# Mutations at the interface of a minibinder with a Linum tenue S-protein homolog

The binder covers a surface of β-strands and adjoining loops on the S-protein homolog from Linum tenue, where aromatic and aliphatic side chains lie among polar groups. All structures and binding effects described here are predicted by computation, and none has been measured.

Target sequence: MIIIMARPSDSMAAAVYITNLLSEEILTVHCQSKDDDLGGHAVAVGATYHWDFGTNLRTLFWCKLAIEDKRIFFVAYDDDSREPGFGSWAACDDRLYGMPQDRLPFLKALWT

Starting 88-residue minibinder: MKKKKKRKKRLLKVLFSLLKEVQKKLPKNMSKKNQMKKQFLLLQMIGQVVIEAREKGIEDEEGIEKIAQKQKQKFLKKVEELNKKEKQ

Modelled complex:
């Protein structure tokens, strides 16, 4: 039996990865889409938080990253974007980097 | 303060050099499912360099590079296994 509202599309699967590469701090991650609030997650140094989802619904996820007194807000996944690395991100002491497989990390956002 | 900032720079330098090195060797003809698995393995590799350096108190560039080369070999082996499974 197929549960229509619960099953991801068979046409495409995608994921977002958020890795904590900070030297000493736990990273708080809160991501959501129009339909889903994924809640807050604590990510230890060196660890990766991720989730998989279907992409046939024009998916958009945005995220808040937080450490002690600093925050980053950014778009973590956008079906309408074709820019590489938008689904894989690393929080470093200096900034947030996009982490593509086929080229060097790129600046995504600065801590505020 | 100077010591901590200098350690952070050495770590980041090794991590980005490691990424540059492995990206040249990655197989390009994998299914989308396996590309996502490969991405997770890549992130595990760099995460484990950070974890191990921190756990062992290793702060010098040479020491961090030694950890990086070990984690690189583990990563490449896992990717090779993933690539073999795709051909089955």
């Amino acid at each position: 039996m197929i549960i229509i509202m619960a099953r991801p599309s068979d046409s495409m699967a995608a994921a977002v990865y958020i890795t904590n590469l900070l030297s000493e701090e736990i990273l708080t991650v809160h991501c959501q889409s129009k339909d889903d609030d994924l809640g807050g997650h604590a990510v230890a140094v060196g660890a990766t938080y991720h989730w998989d989802f279907g992409t046939n619904l024009r998916t958009l996820f945005w995220c808040k990253l937080a450490i002690e007194d600093k925050r980053i807000f950014f778009v973590a996944y956008d079906d309408d974007s074709r820019e590489p690395g938008f689904g894989s991100w690393a929080a470093c002491d200096d900034r947030l980097y996009g982490m593509p497989q086929d080229r060097l990390p790129f600046l995504k956002a600065l801590w505020t | 303060m100077k010591k901590k900032k200098k350690r952070k720079k050495r770590l980041l330098k090794v991590l980005f050099s490691l990424l540059k090195e492995v990206q040249k060797k990655l197989p390009k003809n994998m299914s989308k499912k396996n590309q996502m698995k490969k991405q997770f393995l890549l992130l595990q590799m760099i995460g484990q360099v950070v974890i191990e350096a921190r756990e062992k108190g290793i702060e010098d560039e040479e020491g961090i590079e030694k950890i990086a080369q070990k984690q690189k070999q583990k990563f490449l082996k896992k990717v090779e296994e993933l690539n073999k499974k795709e051909k089955q």

Binder helix 1 runs from target Glu24 past Cys92 and Tyr97 to the loop around Pro105. Helix 2 crosses the target strands bearing Tyr17, His50 and Ser88.

## 1. K32R

K32R, in helix 2, is favored by the calculation over the starting design. Lys32 rests against target Met12, whereas arginine contacts target Ala13 and hydrogen-bonds to its backbone. The reach and shape of the guanidinium group may suit this site. The mutant becomes the current lead.

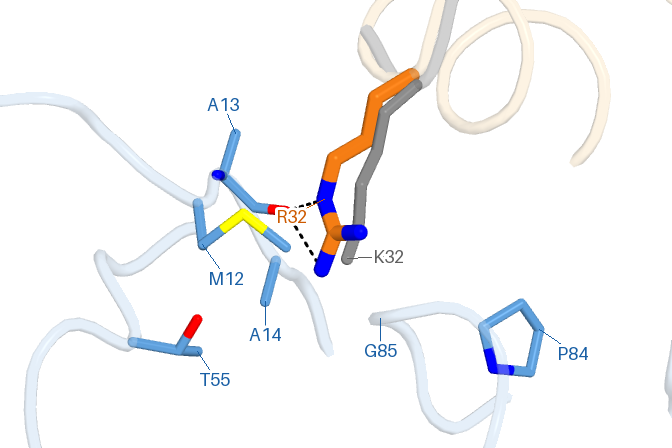
K32R beside target Met12 and Ala13, with the old side chain gray, the new one orange and target residues blue. Each close-up shows one of several predicted models, with close polar atoms joined by dashes; the description keeps to bonds found in a majority of the models.

## 2. Q23W, M36R and L43Y

Combining Q23W in helix 1 with M36R and L43Y in helix 2 gives a large predicted loss, and the binder cannot be placed reliably. In the current lead, Gln23 hydrogen-bonds to the backbone of target Pro100 and Arg103, Met36 covers target Ala13 to Ala15, and Leu43 meets target Tyr17. Added bulk, or a charge over the alanines, could be responsible, but the effects cannot be separated.

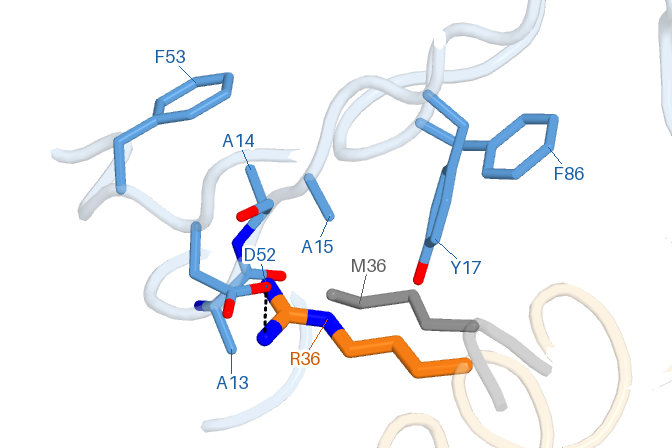
M36R near target Ala13, Ala14, Ala15 and Tyr17.

## 3. L19F, R32M and V50M

With L19F in helix 1 and R32M and V50M in helix 2, the prediction is essentially unchanged. Phe19 adds target Pro105 to the existing Met99 contact, and Met50 settles against target Leu21, Leu22 and Val45, which valine only grazes. Met32 trades target Ala13 for Phe86, while binder Gln39 loses its hydrogen bond to target Gln101. Extra nonpolar contact may offset the lost hydrogen bonds. The current lead stands.

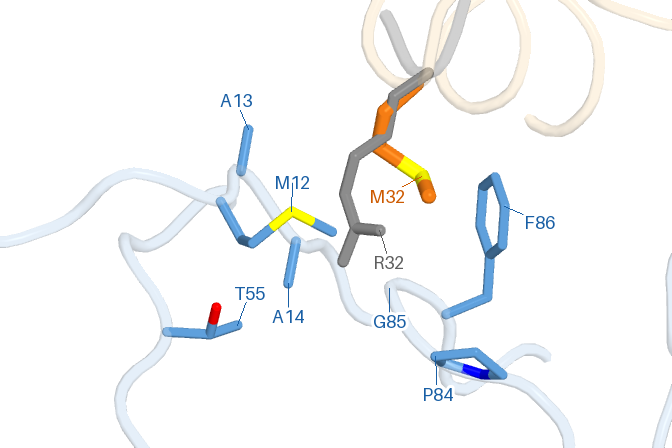
R32M with target Ala13 and Phe86.

## 4. R54L

R54L, in helix 2, is strongly disfavored by the calculation. Arg54 only skims target Ser23, Glu24 and Val45. Leucine no longer reaches Glu24, and binder Arg32 loses its packing against target Ala13. Attraction to the glutamate may matter, but such faint contacts do not explain the size of the loss.

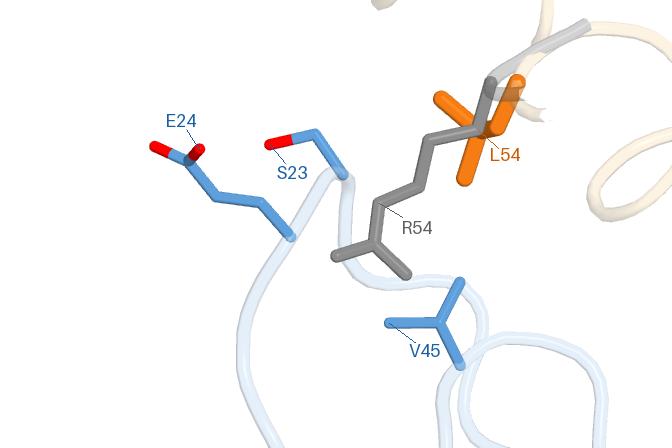
R54L beside target Ser23, Glu24 and Val45.

## 5. L12S

The helix 1 mutation L12S is expected to reduce affinity greatly. Leu12 lies against target Cys92 and Tyr97, whereas serine makes no lasting contact. A small polar side chain probably leaves this hydrophobic patch uncovered.

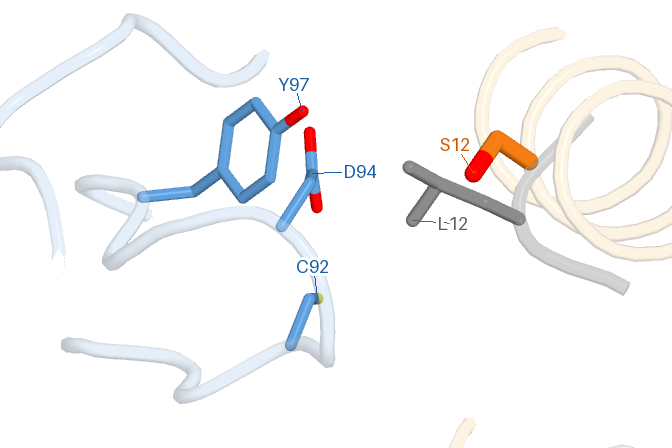
L12S near target Cys92 and Tyr97.

## 6. F16W

F16W, one turn further along, comes out level in the prediction and is not kept. Tryptophan retains the contacts of Phe16 with target Tyr97 and Pro105 and extends to Leu21, Cys92 and Met99. The site appears to accommodate a larger ring without rewarding it.

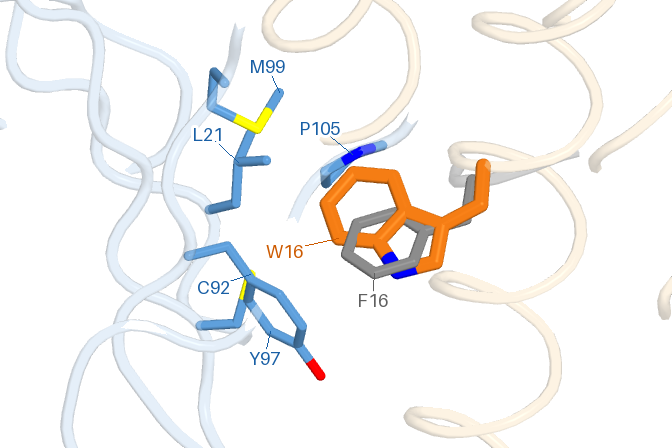
F16W among target Leu21, Cys92, Tyr97, Met99 and Pro105.

## 7. L26N

The calculation is indifferent to L26N, in the loop after helix 1, so leucine stays. Asn26 hydrogen-bonds to target Gln101, which leucine hardly reaches. However, binder Gln23 loses its packing against that residue and its bond to the target Pro100 backbone, so the changes may cancel.

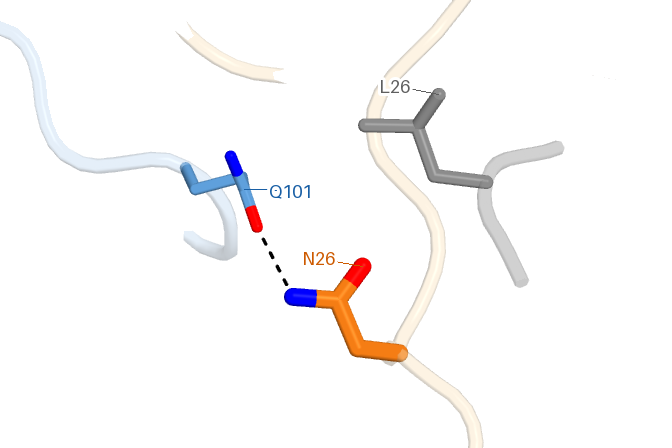
L26N beside target Gln101, with the old binder laid onto the new pose.

## 8. Q39N

Q39N, in helix 2, comes out far behind in the prediction, with no dependable bound arrangement. Gln39 sits against target Tyr17 and Phe86 and hydrogen-bonds to target Ser88, Gln101 and the Met99 backbone. Asparagine carries the same amide on a chain one methylene shorter, probably too short to satisfy these partners together.

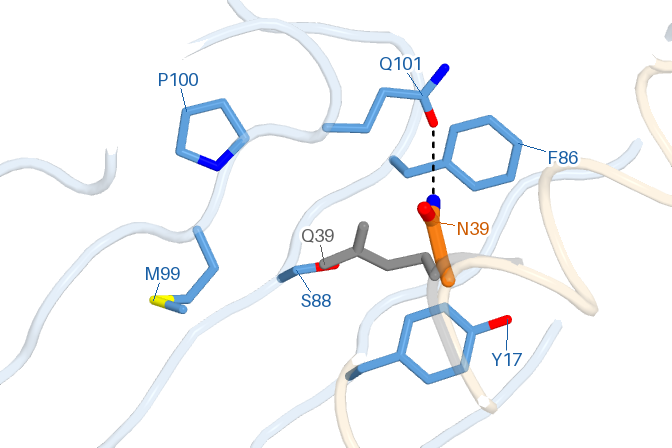
Q39N among target Tyr17, Phe86, Ser88, Met99 and Gln101.

## 9. F40Q

Neither a gain nor a loss is predicted for F40Q in helix 2, and it is not carried forward. Phe40 spans target Tyr17, Thr48 and His50, while glutamine keeps only Tyr17. Binder Gln23 also loses its bond to the target Pro100 backbone. An aromatic ring thus seems dispensable at binder position 40.

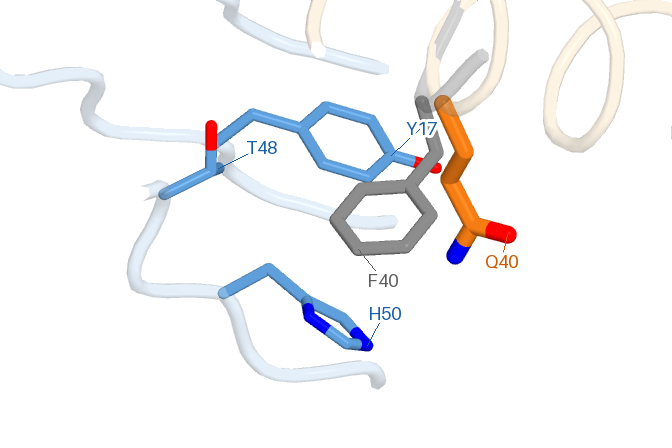
F40Q with target Tyr17, Thr48 and His50.

## 10. R32H, K38L and V50N

Together, the helix 2 mutations R32H, K38L and V50N are heavily disfavored by the calculation. They replace Arg32, bonded to the target Ala13 backbone, Lys38, bonded to target Gln101, and Val50, which brushes target Leu21, Leu22 and Val45. Lost hydrogen bonds are a plausible cause, but the modelled complex is too uncertain to show new contacts, and no single mutation can be blamed.

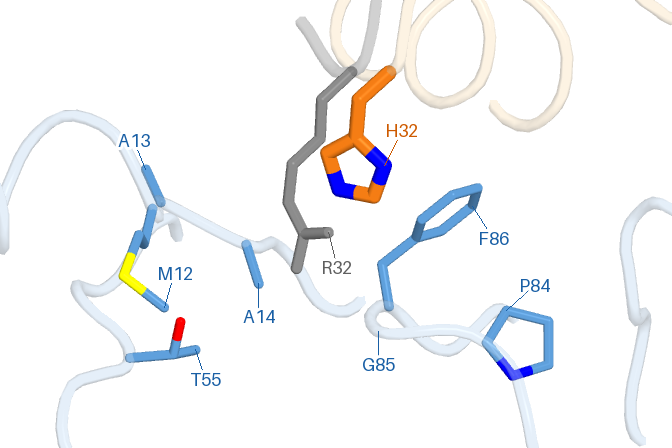
R32H near target Ala13 and Phe86.

## 11. K8Q

K8Q, in helix 1, is expected to enhance affinity. Lys8 lies against target Ser23 and Asp93. Glutamine keeps the Asp93 contact and hydrogen-bonds to the backbone of target Leu21, suggesting that a well-placed neutral amide is worth more here than a flexible positive charge. This mutant, which also carries K32R, becomes the current lead.

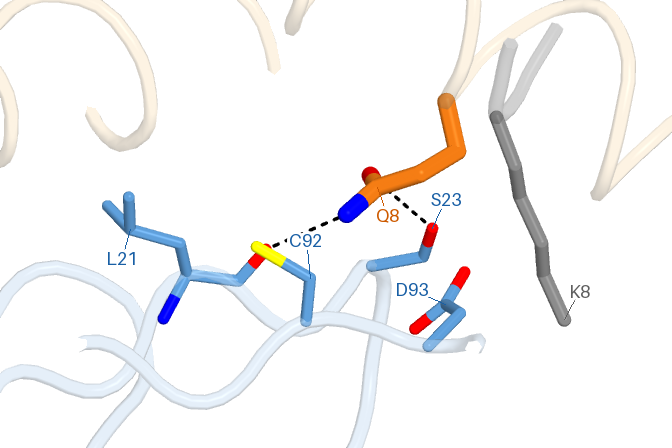
K8Q beside target Leu21, Ser23 and Asp93.

## 12. Q23L, F40L and L42K

Q23L in helix 1, with F40L and L42K in helix 2, comes out ahead in the prediction. Leu23 gives up glutamine's hydrogen bonds to the target loop backbone and rests on target Asp102 and Arg103. Leu40 covers the same residues as phenylalanine. Lys42 bonds to the backbone of target Pro100, where leucine has no persistent contact.

Elsewhere, binder Arg32 and Met36 gain contact with target Phe86, and binder Gln35 loses its bond to target Gln101. Lysine may take over part of the role of Gln23, although no mutation can be credited alone. All three enter the current lead.

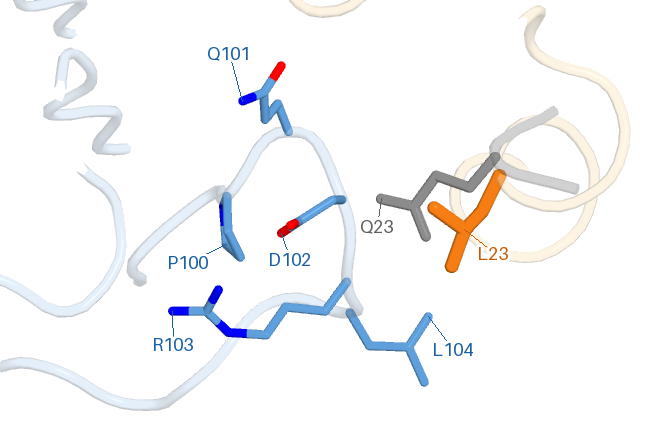
Q23L alongside target Pro100 to Leu104.

## 13. K4L

K4L, early in helix 1, leaves predicted affinity about the same and is not retained. Both side chains merely brush target Ser23 and Asp93, consistent with a peripheral position. Binder Leu12 gains packing against target Tyr97, while binder Arg32 loses packing against target Ala13.

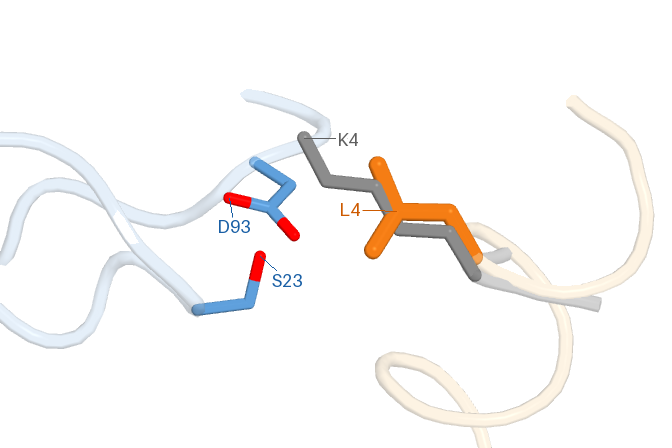
K4L near target Ser23 and Asp93.

## 14. Q39N

Repeated on the current lead, Q39N gives a predicted loss. Asparagine still touches target Tyr17 and Gln101 and bonds to Ser88, but it loses the Phe86 contact and the hydrogen bond to the Met99 backbone. This supports the inference that glutamine's length lets it bridge strand and loop.

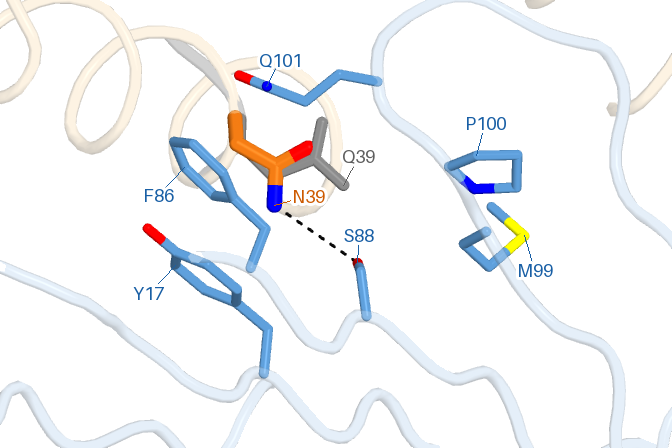
Q39N with target Tyr17, Phe86, Ser88 and Met99.

## 15. L12F, Q35L and Q39N

The mutant carrying L12F in helix 1 and Q35L and Q39N in helix 2 falls far behind in the prediction and yields no trustworthy complex. In the current lead, Leu12 contacts target Cys92, and Gln35 lightly touches target Phe86 and Gln101. Q39N probably contributes, being disfavored alone, while the effects of the other mutations are unresolved.

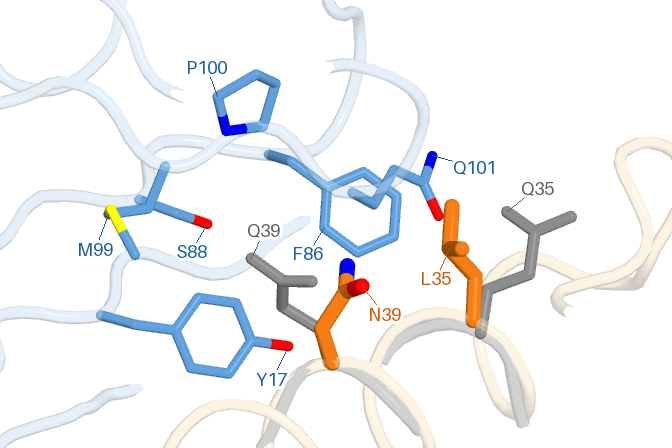
Q39N and Q35L near target Phe86, Ser88 and Gln101, with the mutant laid onto the earlier design's pose.

## 16. R32Y

R32Y is expected to reduce affinity. Like arginine, tyrosine contacts target Ala13 and Phe86 and bonds to the Ala13 backbone, so its own contacts do not explain the result. Binder Met36 loses contact with target Asp52, and binder Gln39 with target Phe86, which may reflect a small shift of helix 2.

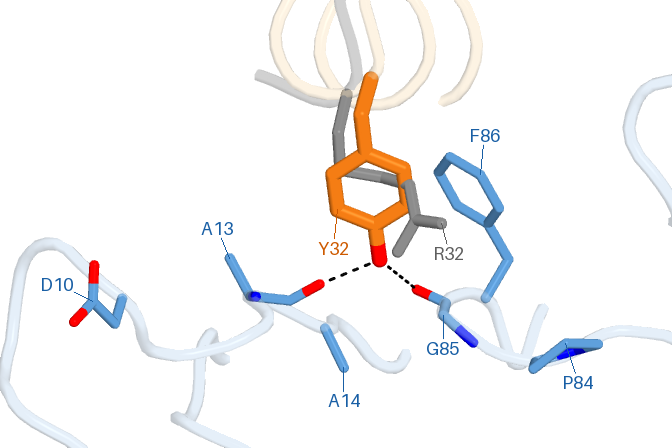
R32Y near target Asp10, Ala13 and Phe86.

## 17. K20I

K20I, in helix 1, makes no appreciable difference to the calculation, and the current lead is retained. Lysine and isoleucine both lean on target Leu104, suggesting that either aliphatic chain can supply this contact.

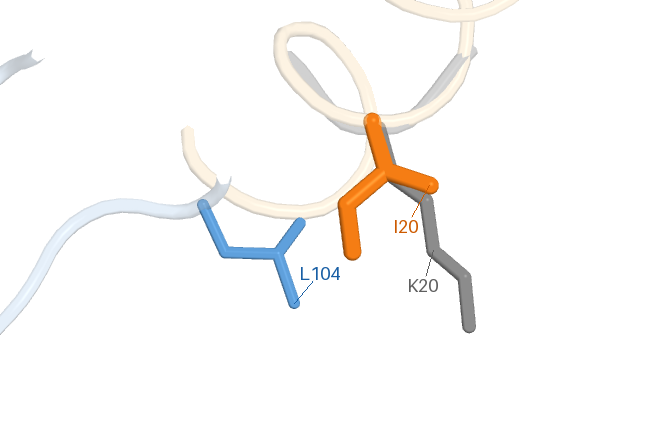
K20I beside target Leu104.

## The resulting design and what the target favors

The best design is mutant 12, which carries K8Q, Q23L, K32R, F40L and L42K. It comes out far ahead of the starting design in the prediction, with a confidently modelled interface.

Final sequence: MKKKKKRQKRLLKVLFSLLKEVLKKLPKNMSRKNQMKKQLLKLQMIGQVVIEAREKGIEDEEGIEKIAQKQKQKFLKKVEELNKKEKQ

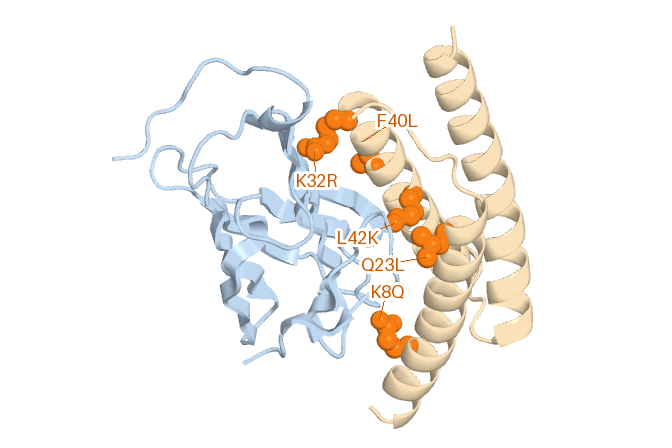
The final complex, with the target pale blue, the binder pale orange and side chains that differ from the start as orange spheres.

On binder helix 2, the predictions favor glutamine at position 39, long enough to link target Ser88 with the Met99 backbone, and arginine at 32 beside target Ala13. Binder Met36, Leu40 and Leu43 provide nonpolar cover around target Tyr17, although position 40 also tolerates glutamine. Binder Leu23, Leu40 and Lys42 are favored as a set, with the lysine bonding to the target Pro100 backbone.

On helix 1, the predictions favor glutamine at position 8 for the target Leu21 backbone, leucine at 12 over target Cys92, and either phenylalanine or tryptophan at 16 against target Tyr97 and Pro105. Binder positions 4, 20 and 26 tolerate the replacements tried, and extra contact alone does not ensure a predicted gain. The calculations argue against shortening binder Gln39, making position 12 small and polar, placing tyrosine at 32, or replacing Arg54 with leucine.